Mutating a nanobody against a Pseudomonas DUF3077 protein

The target is a DUF3077 domain-containing protein from an unclassified Pseudomonas, possibly just one domain of it.

Target sequence: MEGDDNVGEAKAVTAGELVIILGQYHSAIARLGSGIISLSGALKHSEDVDVKQAADEAWVKLNEFIDCMEGVADGLNALTQKKEA

Starting nanobody, numbered sequentially along the chain: EVQLVESGGGLVQPGGSLRLSCAASGRIDGLYQMGWYRQAPGKGRELVAGIESRYGSTGYADSVKGRFTISRDNAKNTLYLQMNSLRPEDTAVYYCAFLILERSDGFEYFVRYWGQGTLVTVSS

The two are predicted to dock like this:
């Protein structure tokens, strides 16, 4: 077996191709997250107690989401730093 | 890239007050949140207080609500944390952080930039 990672009919995907696809999903999720951060910020100024409480709860979830997003970005960077022999 | 420098830490008696400052320099395009984190010895870093960038709304950890106030200078890229009624368990290194949505090579990433930290010690 040579060092070629082409697996035939199953269509091999390179690490570079995979990182590009996952990076596009990451970007879409990041843009959605940025919109929700701003929306939550606006809603925390509401005079309606229930709306303000919901925005406070969203604030907690958004911080957890941001932590996850940073972890994914770190993982994607690690994949691009890996060297093939 | 953004550089953040904290100041205002020190030694204070229980019940005392301190005001931390965080001066930002560099590009802050795409800024979404500013916040203060702290790390006590042997523990992970935890969010203490944050401000959402566009509308200025704030959030606090339950352990500091009513005692700490986060604010910013709208003329400068400076973030503050007013800490009142300090307790020994507030002893930690305090870090400011700016959350930026950056664009690089056609992709967007949330990046949190950190300061070097400022030590707060609450002890009698």

All structures and binding effects here are model predictions, and experiments might show something different.

Round 1. The mutations G59S and R112K are made together. The binder's Gly59, in CDR2, only grazes the target's Trp59, while its Arg112, in CDR3, forms salt bridges with the target's Asp67 and Glu70. Is predicted binding preserved, improved, or reduced? Result: Greatly reduced. The variant cannot be placed reliably on the target, so its contacts are unknown. Serine adds bulk and lysine changes the shape of the positive charge, but this round cannot separate their effects.

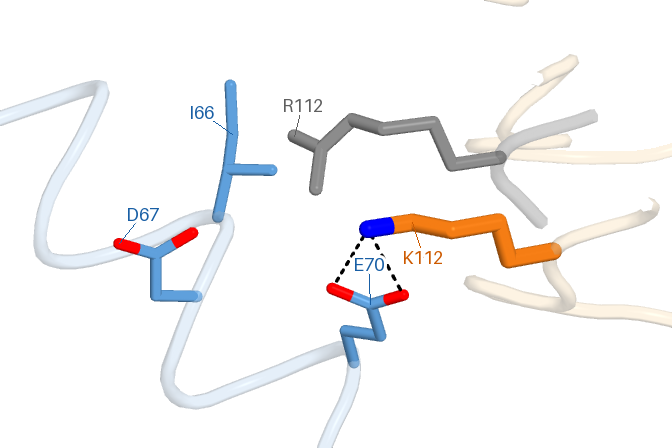
R112K near the target's Ile66, Asp67 and Glu70, with the old side chain in gray, the new one in orange and target residues in blue. Each close-up shows one of several predicted models, with close polar atoms joined by dashes; the discussion ignores those that don't recur across predictions.

Round 2. F110W enlarges a CDR3 ring that lies against the target's Ala30, Ser34 and Ile37. Is this variant predicted to be a poorer binder than the parent sequence? Result: Yes, a poorer binder. No dependable bound arrangement emerges. Tryptophan is also aromatic, but its double ring may be too broad for the space that phenylalanine occupies.

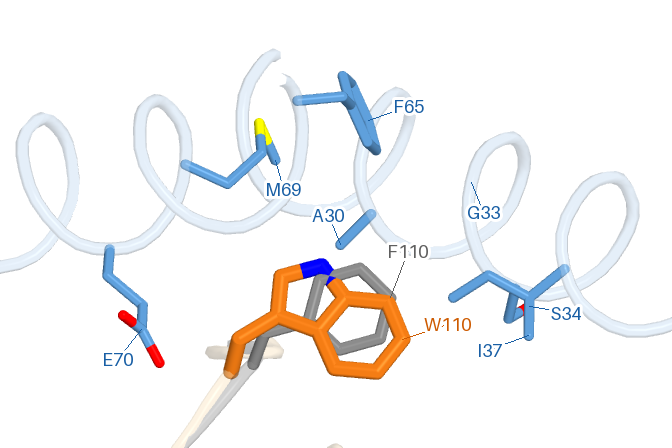
F110W among target residues including Ala30, Ser34, Ile37 and Phe65.

Round 3. V111L lengthens a CDR3 side chain that just brushes the target's Glu70. Claim: the variant and the parent sequence are predicted to bind about equally. True or false? Result: True, about equally. Leu111 makes no lasting contact with the target, which probably explains the tolerance. Elsewhere the binder's Gln33 gains a hydrogen bond to the target's Asn63, without evident benefit. The mutation is not kept.

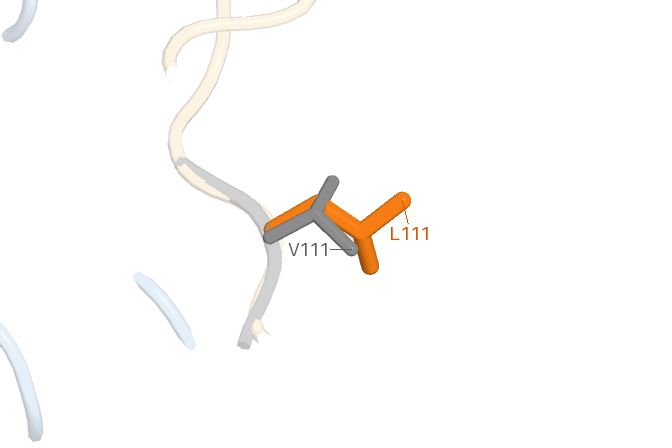
V111L, with no target residue close enough to be drawn.

Round 4. S57L replaces a CDR2 serine that hydrogen-bonds to the backbone of the target's Gly41 and rests against both Gly41 and Lys44. Does the mutation preserve, improve, or reduce predicted binding? Result: It reduces it sharply. The modelled complex is too uncertain to show contacts. A target glycine lets the binder come very near the helix backbone, and a branched leucine probably does not fit in so narrow a gap.

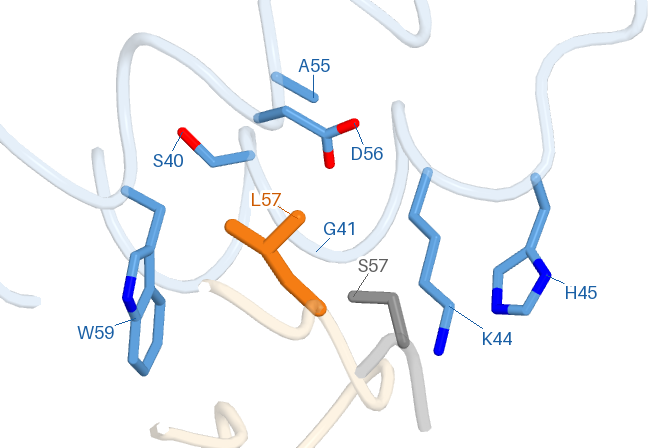
S57L beside the target's Gly41, Lys44, His45 and Trp59.

Round 5. S57Q puts a long, polar side chain in place of the same serine, next to the target's Gly41 and Lys44. Is the variant expected to bind more poorly than the parent sequence? Result: Yes, far more poorly. Again the binder finds no convincing placement. Glutamine can form hydrogen bonds yet fares as badly as leucine, which suggests that size matters more here than polarity.

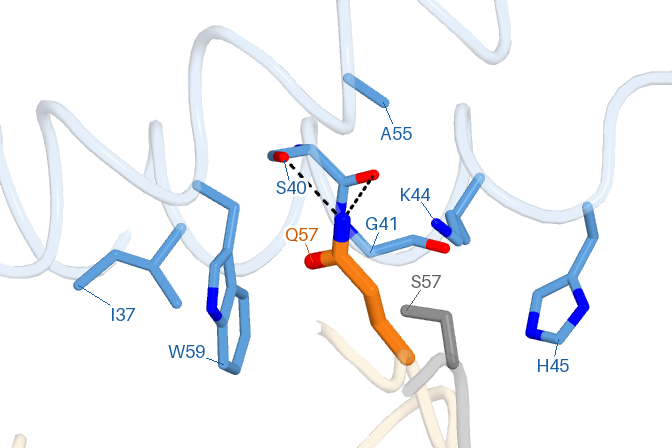
S57Q beside the target's Gly41, Lys44, His45 and Trp59.

Round 6. G50L adds a hydrophobic side chain to a CDR2 position that scarcely reaches the target's Trp59. Claim: predicted binding stays about equal to that of the parent sequence. True or false? Result: False; the variant is predicted to bind better. Leu50 now lies against Trp59, as do the binder's Glu52 and Ser57. Ser57 also gains a hydrogen bond to the target's His45, while Glu52 loses touch with the target's Ile37. Leucine likely fills an empty space and covers part of the large nonpolar ring. The variant becomes the parent sequence.

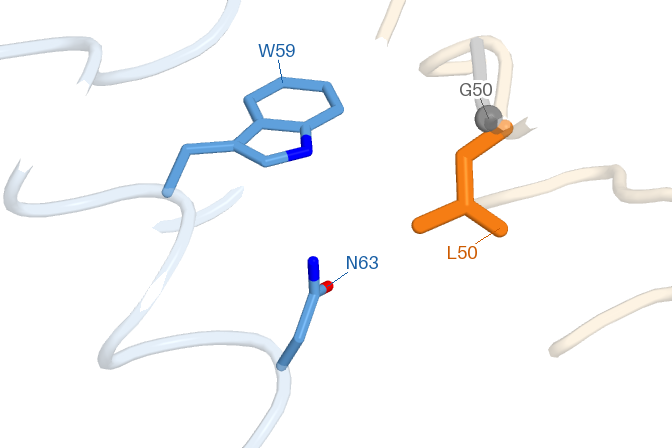
G50L near the target's Trp59 and Asn63.

Round 7. S57G removes the serine side chain, at a position that now touches the target's Gly41, Lys44 and Trp59 and hydrogen-bonds to His45 and the Gly41 backbone. Is predicted binding preserved, improved, or reduced? Result: Improved. Gly57 gives up most of those contacts and forms a backbone-to-backbone hydrogen bond with Gly41. The binder's Glu52 picks up the target's Ile37 and Ser38, and its Thr58 regains a backbone hydrogen bond to Lys44, although its Tyr55 leaves Gly41. With no side chain in the way, the loop can probably settle more snugly against the helix. S57G is carried forward.

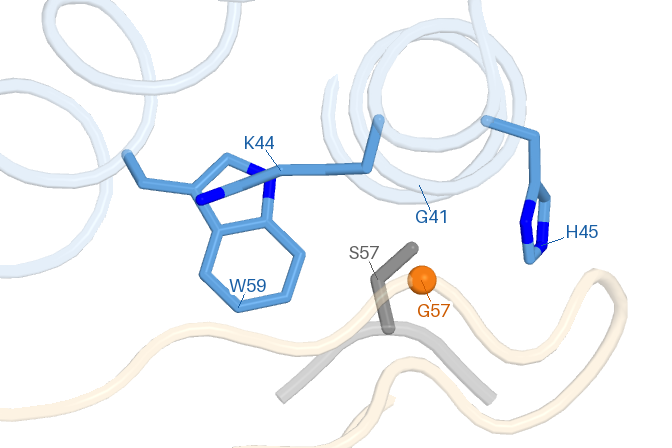
S57G with the target's Gly41, Lys44, His45 and Trp59.

Round 8. L50M swaps the binder's leucine against the target's Trp59 for a more flexible, unbranched side chain. Is the variant a poorer predicted binder than the parent sequence? Result: No, an equivalent one. Met50 makes the same contact with Trp59, so the site seems to need nonpolar bulk more than one exact shape. Leu50 stays.

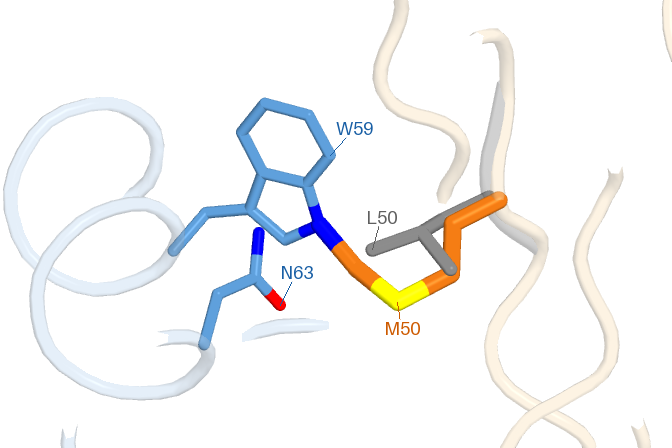
L50M near the target's Trp59 and Asn63.

Round 9. Y55L and F110N replace two aromatic residues at once. In CDR2, Tyr55 covers the target's Ser38 and Ala42 and has a backbone hydrogen bond to His45. In CDR3, Phe110 touches the target's Ala30, Ser34 and Ile37. Claim: the variant and the parent sequence are expected to bind about equally. True or false? Result: False; the variant is predicted to bind far worse. Its position on the target is unresolved. Losing a broad ring from each loop could be costly, especially with a polar asparagine entering a largely nonpolar site, but neither mutation can be blamed individually.

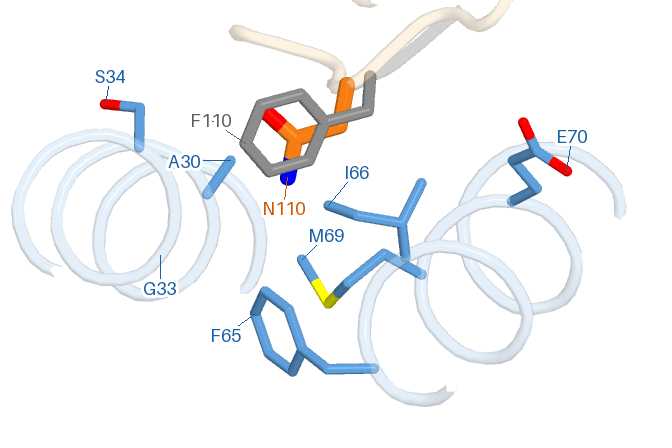
F110N among target residues including Ala30, Ser34, Phe65 and Ile66.

Round 10. Q33S shortens a CDR1 glutamine that now leans on the target's Ile37. Is modelled binding preserved, improved, or reduced? Result: Greatly reduced. No trustworthy complex is obtained. Serine may be too short to reach Ile37 or to support neighbouring binder residues, though that contact alone hardly explains so large a loss.

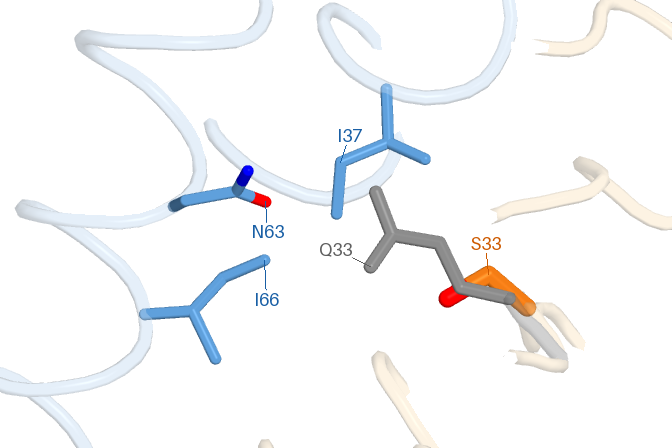
Q33S, with the variant laid onto the earlier design's pose, near the target's Ile37, Asn63 and Ile66.

Round 11. D105P removes a negative charge and stiffens the backbone at a CDR3 position with no stable target contact. Is the variant predicted to bind more poorly than the parent sequence? Result: No, about as well. Pro105 also stays clear of the target. The loop apparently accepts the restriction without gaining from it, and Asp105 is retained.

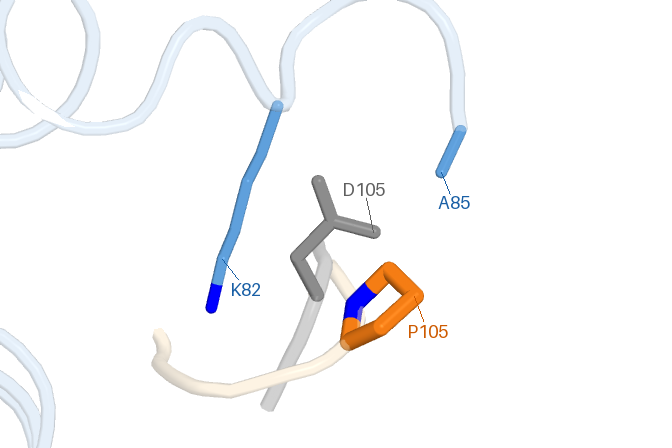
D105P with the target's Lys82 and Ala85.

Round 12. Y55P on its own replaces the CDR2 tyrosine that lies over the target's Ser38 and Ala42 and makes a backbone hydrogen bond to His45. Claim: predicted binding is about equal to that of the parent sequence. True or false? Result: False; it is far worse. The prediction settles on no clear binding mode. Proline both removes the aromatic surface and constrains the backbone, and either change could unseat a loop that fits this closely.

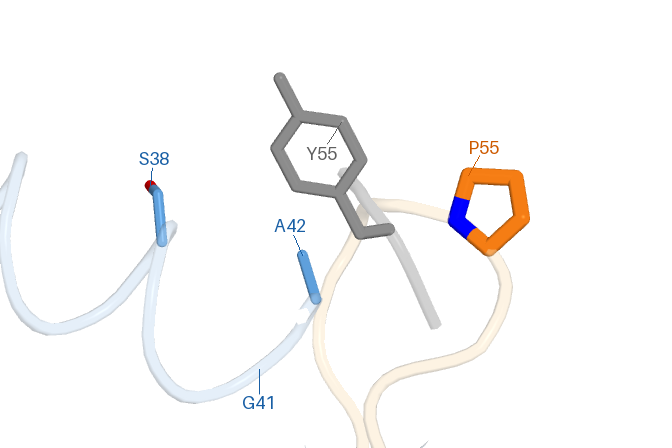
Y55P beside the target's Ser38, Gly41 and Ala42.

Round 13. Y32L and G106F are made together. Tyr32, in CDR1, sits against the target's Ser34 and Ile37, and Gly106, in CDR3, skims the target's Ser27. Do the mutations preserve, improve, or reduce predicted binding? Result: They improve it. Leu32 keeps both of the tyrosine's contacts, and Phe106 reaches the target's Thr80. The binder's Phe110 also shifts from Ser34 and Ile37 to the target's Gly33, Phe65 and Ile66. The added contact at Thr80 and the more hydrophobic setting for Phe110 may both help, but the gain belongs to the pair. Both mutations join the parent sequence.

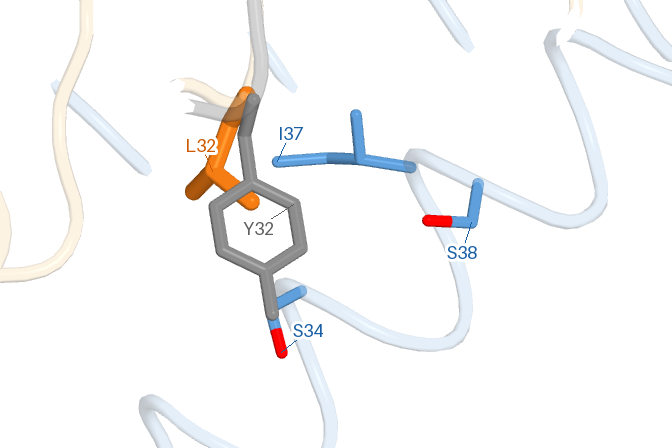
Y32L against the target's Ser34, Ile37 and Ser38.

Round 14. R112K is now made alone. The binder's Arg112 forms salt bridges with the target's Asp67 and Glu70, and also rests on Glu70 and has a backbone hydrogen bond to it. Is the variant a poorer predicted binder than the parent sequence? Result: No, an equivalent binder. Lys112 keeps the salt bridges and the hydrogen bond, so either positive side chain seems to suit this acidic patch. That casts suspicion on G59S in round 1, although the parent sequence has changed since then. Arg112 stays.

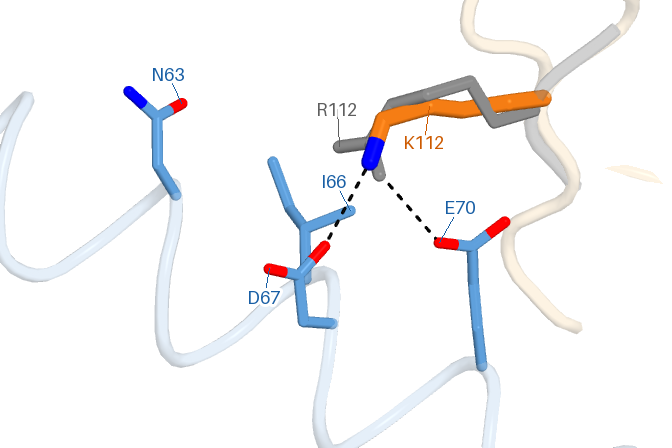
R112K with the target's Asn63, Ile66, Asp67 and Glu70.

Round 15. R103E reverses a charge in CDR3. In the starting design Arg103 lay near the target's like-charged Arg31, but it has no persistent target contact in the parent sequence. Claim: the two sequences are predicted to bind about equally. True or false? Result: True, about equally. Glu103 finds no partner either, so the position is probably too far from the target for its charge to matter much. The mutation is set aside.

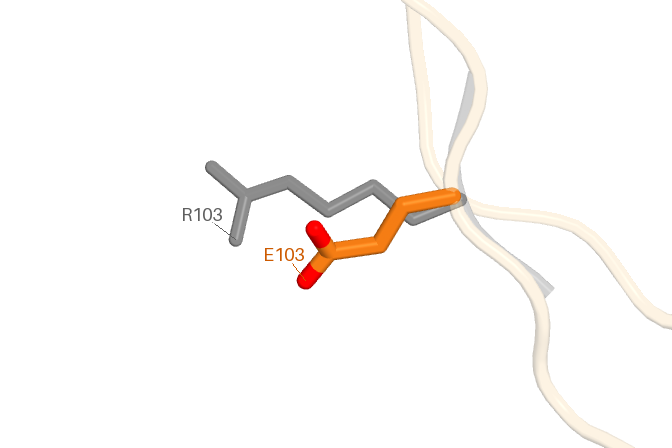
R103E, with no target residue near enough to appear.

Round 16. G57V puts a small, branched side chain on the CDR2 glycine whose backbone hydrogen-bonds to that of the target's Gly41. Is predicted binding preserved, improved, or reduced? Result: Reduced by a wide margin. Val57 touches Gly41 and His45, but the backbone hydrogen bond is gone. The binder's Leu32 and Glu52 both lose the target's Ile37, and Glu52 loses Gly41 too, while Phe106 gains the target's Val19. Valine probably wedges the loop away from the helix, consistent with the results for leucine and glutamine. Gly57 remains.

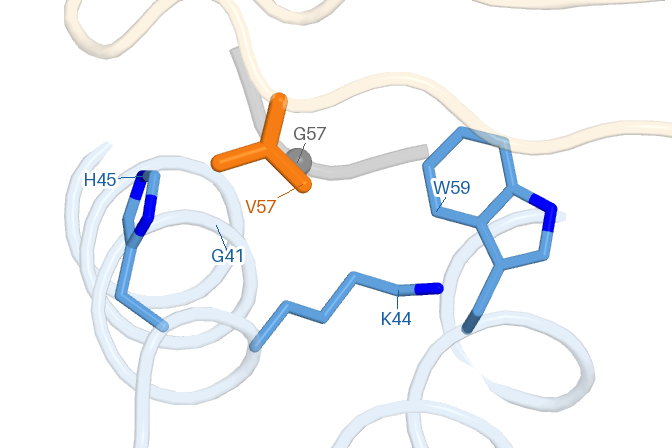
G57V beside the target's Gly41, Lys44, His45 and Trp59.

Round 17. R54E reverses the charge of a CDR2 residue that has no regular contact with the target. Is the variant expected to be a poorer binder than the parent sequence? Result: No, an equivalent binder. Glu54 gains a hydrogen bond to the target's Ser38, but such a bond at the edge of an interface may do little more than replace one to water. Arg54 is kept.

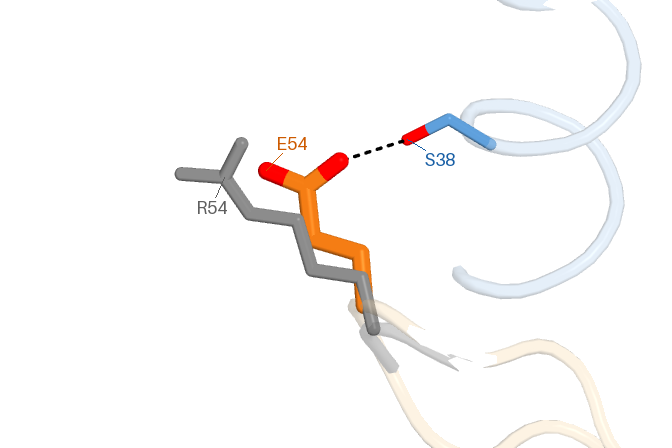
R54E near the target's Ser38.

The best design overall is the parent sequence established in round 13, carrying Y32L, G50L, S57G and G106F. It is predicted to bind far better than the starting nanobody, and its interface is modelled with confidence.

Final sequence: EVQLVESGGGLVQPGGSLRLSCAASGRIDGLLQMGWYRQAPGKGRELVALIESRYGGTGYADSVKGRFTISRDNAKNTLYLQMNSLRPEDTAVYYCAFLILERSDFFEYFVRYWGQGTLVTVSS

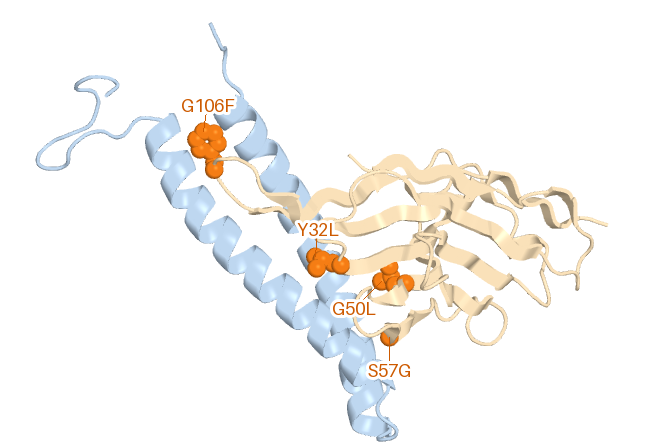
The whole final complex, with the target in pale blue, the binder in pale orange and the side chains that differ from the start as orange spheres.

The predictions favor a binder that hugs the target's helix around Gly41. This calls for glycine at binder position 57, with Tyr55 over the target's Ser38 and Ala42 and Thr58 hydrogen-bonding through its backbone to Lys44. Nearby, the target's Trp59 suits leucine or methionine at binder position 50, and its Ile37 is covered by the binder's Leu32, Gln33 and Glu52.

In CDR3, the predictions favor phenylalanine at position 110, against the target's Ala30, Gly33, Phe65, Ile66 and Met69, and arginine or lysine at 112, facing Asp67 and Glu70. Phe106 extends the interface to the target's Thr80, though it is tested only alongside Leu32. The binder's Leu99, Phe107 and Tyr109 add nonpolar contacts and its Glu108 pairs with the target's Arg31, but these positions are never varied.

The changes to avoid, by these predictions, are side chains larger than serine at binder position 57, proline at 55, serine at 33 and tryptophan at 110, along with the pairs G59S with R112K and Y55L with F110N. The mutations tried at 54, 103, 105 and 111, where the binder hardly meets the target, leave predicted binding about the same.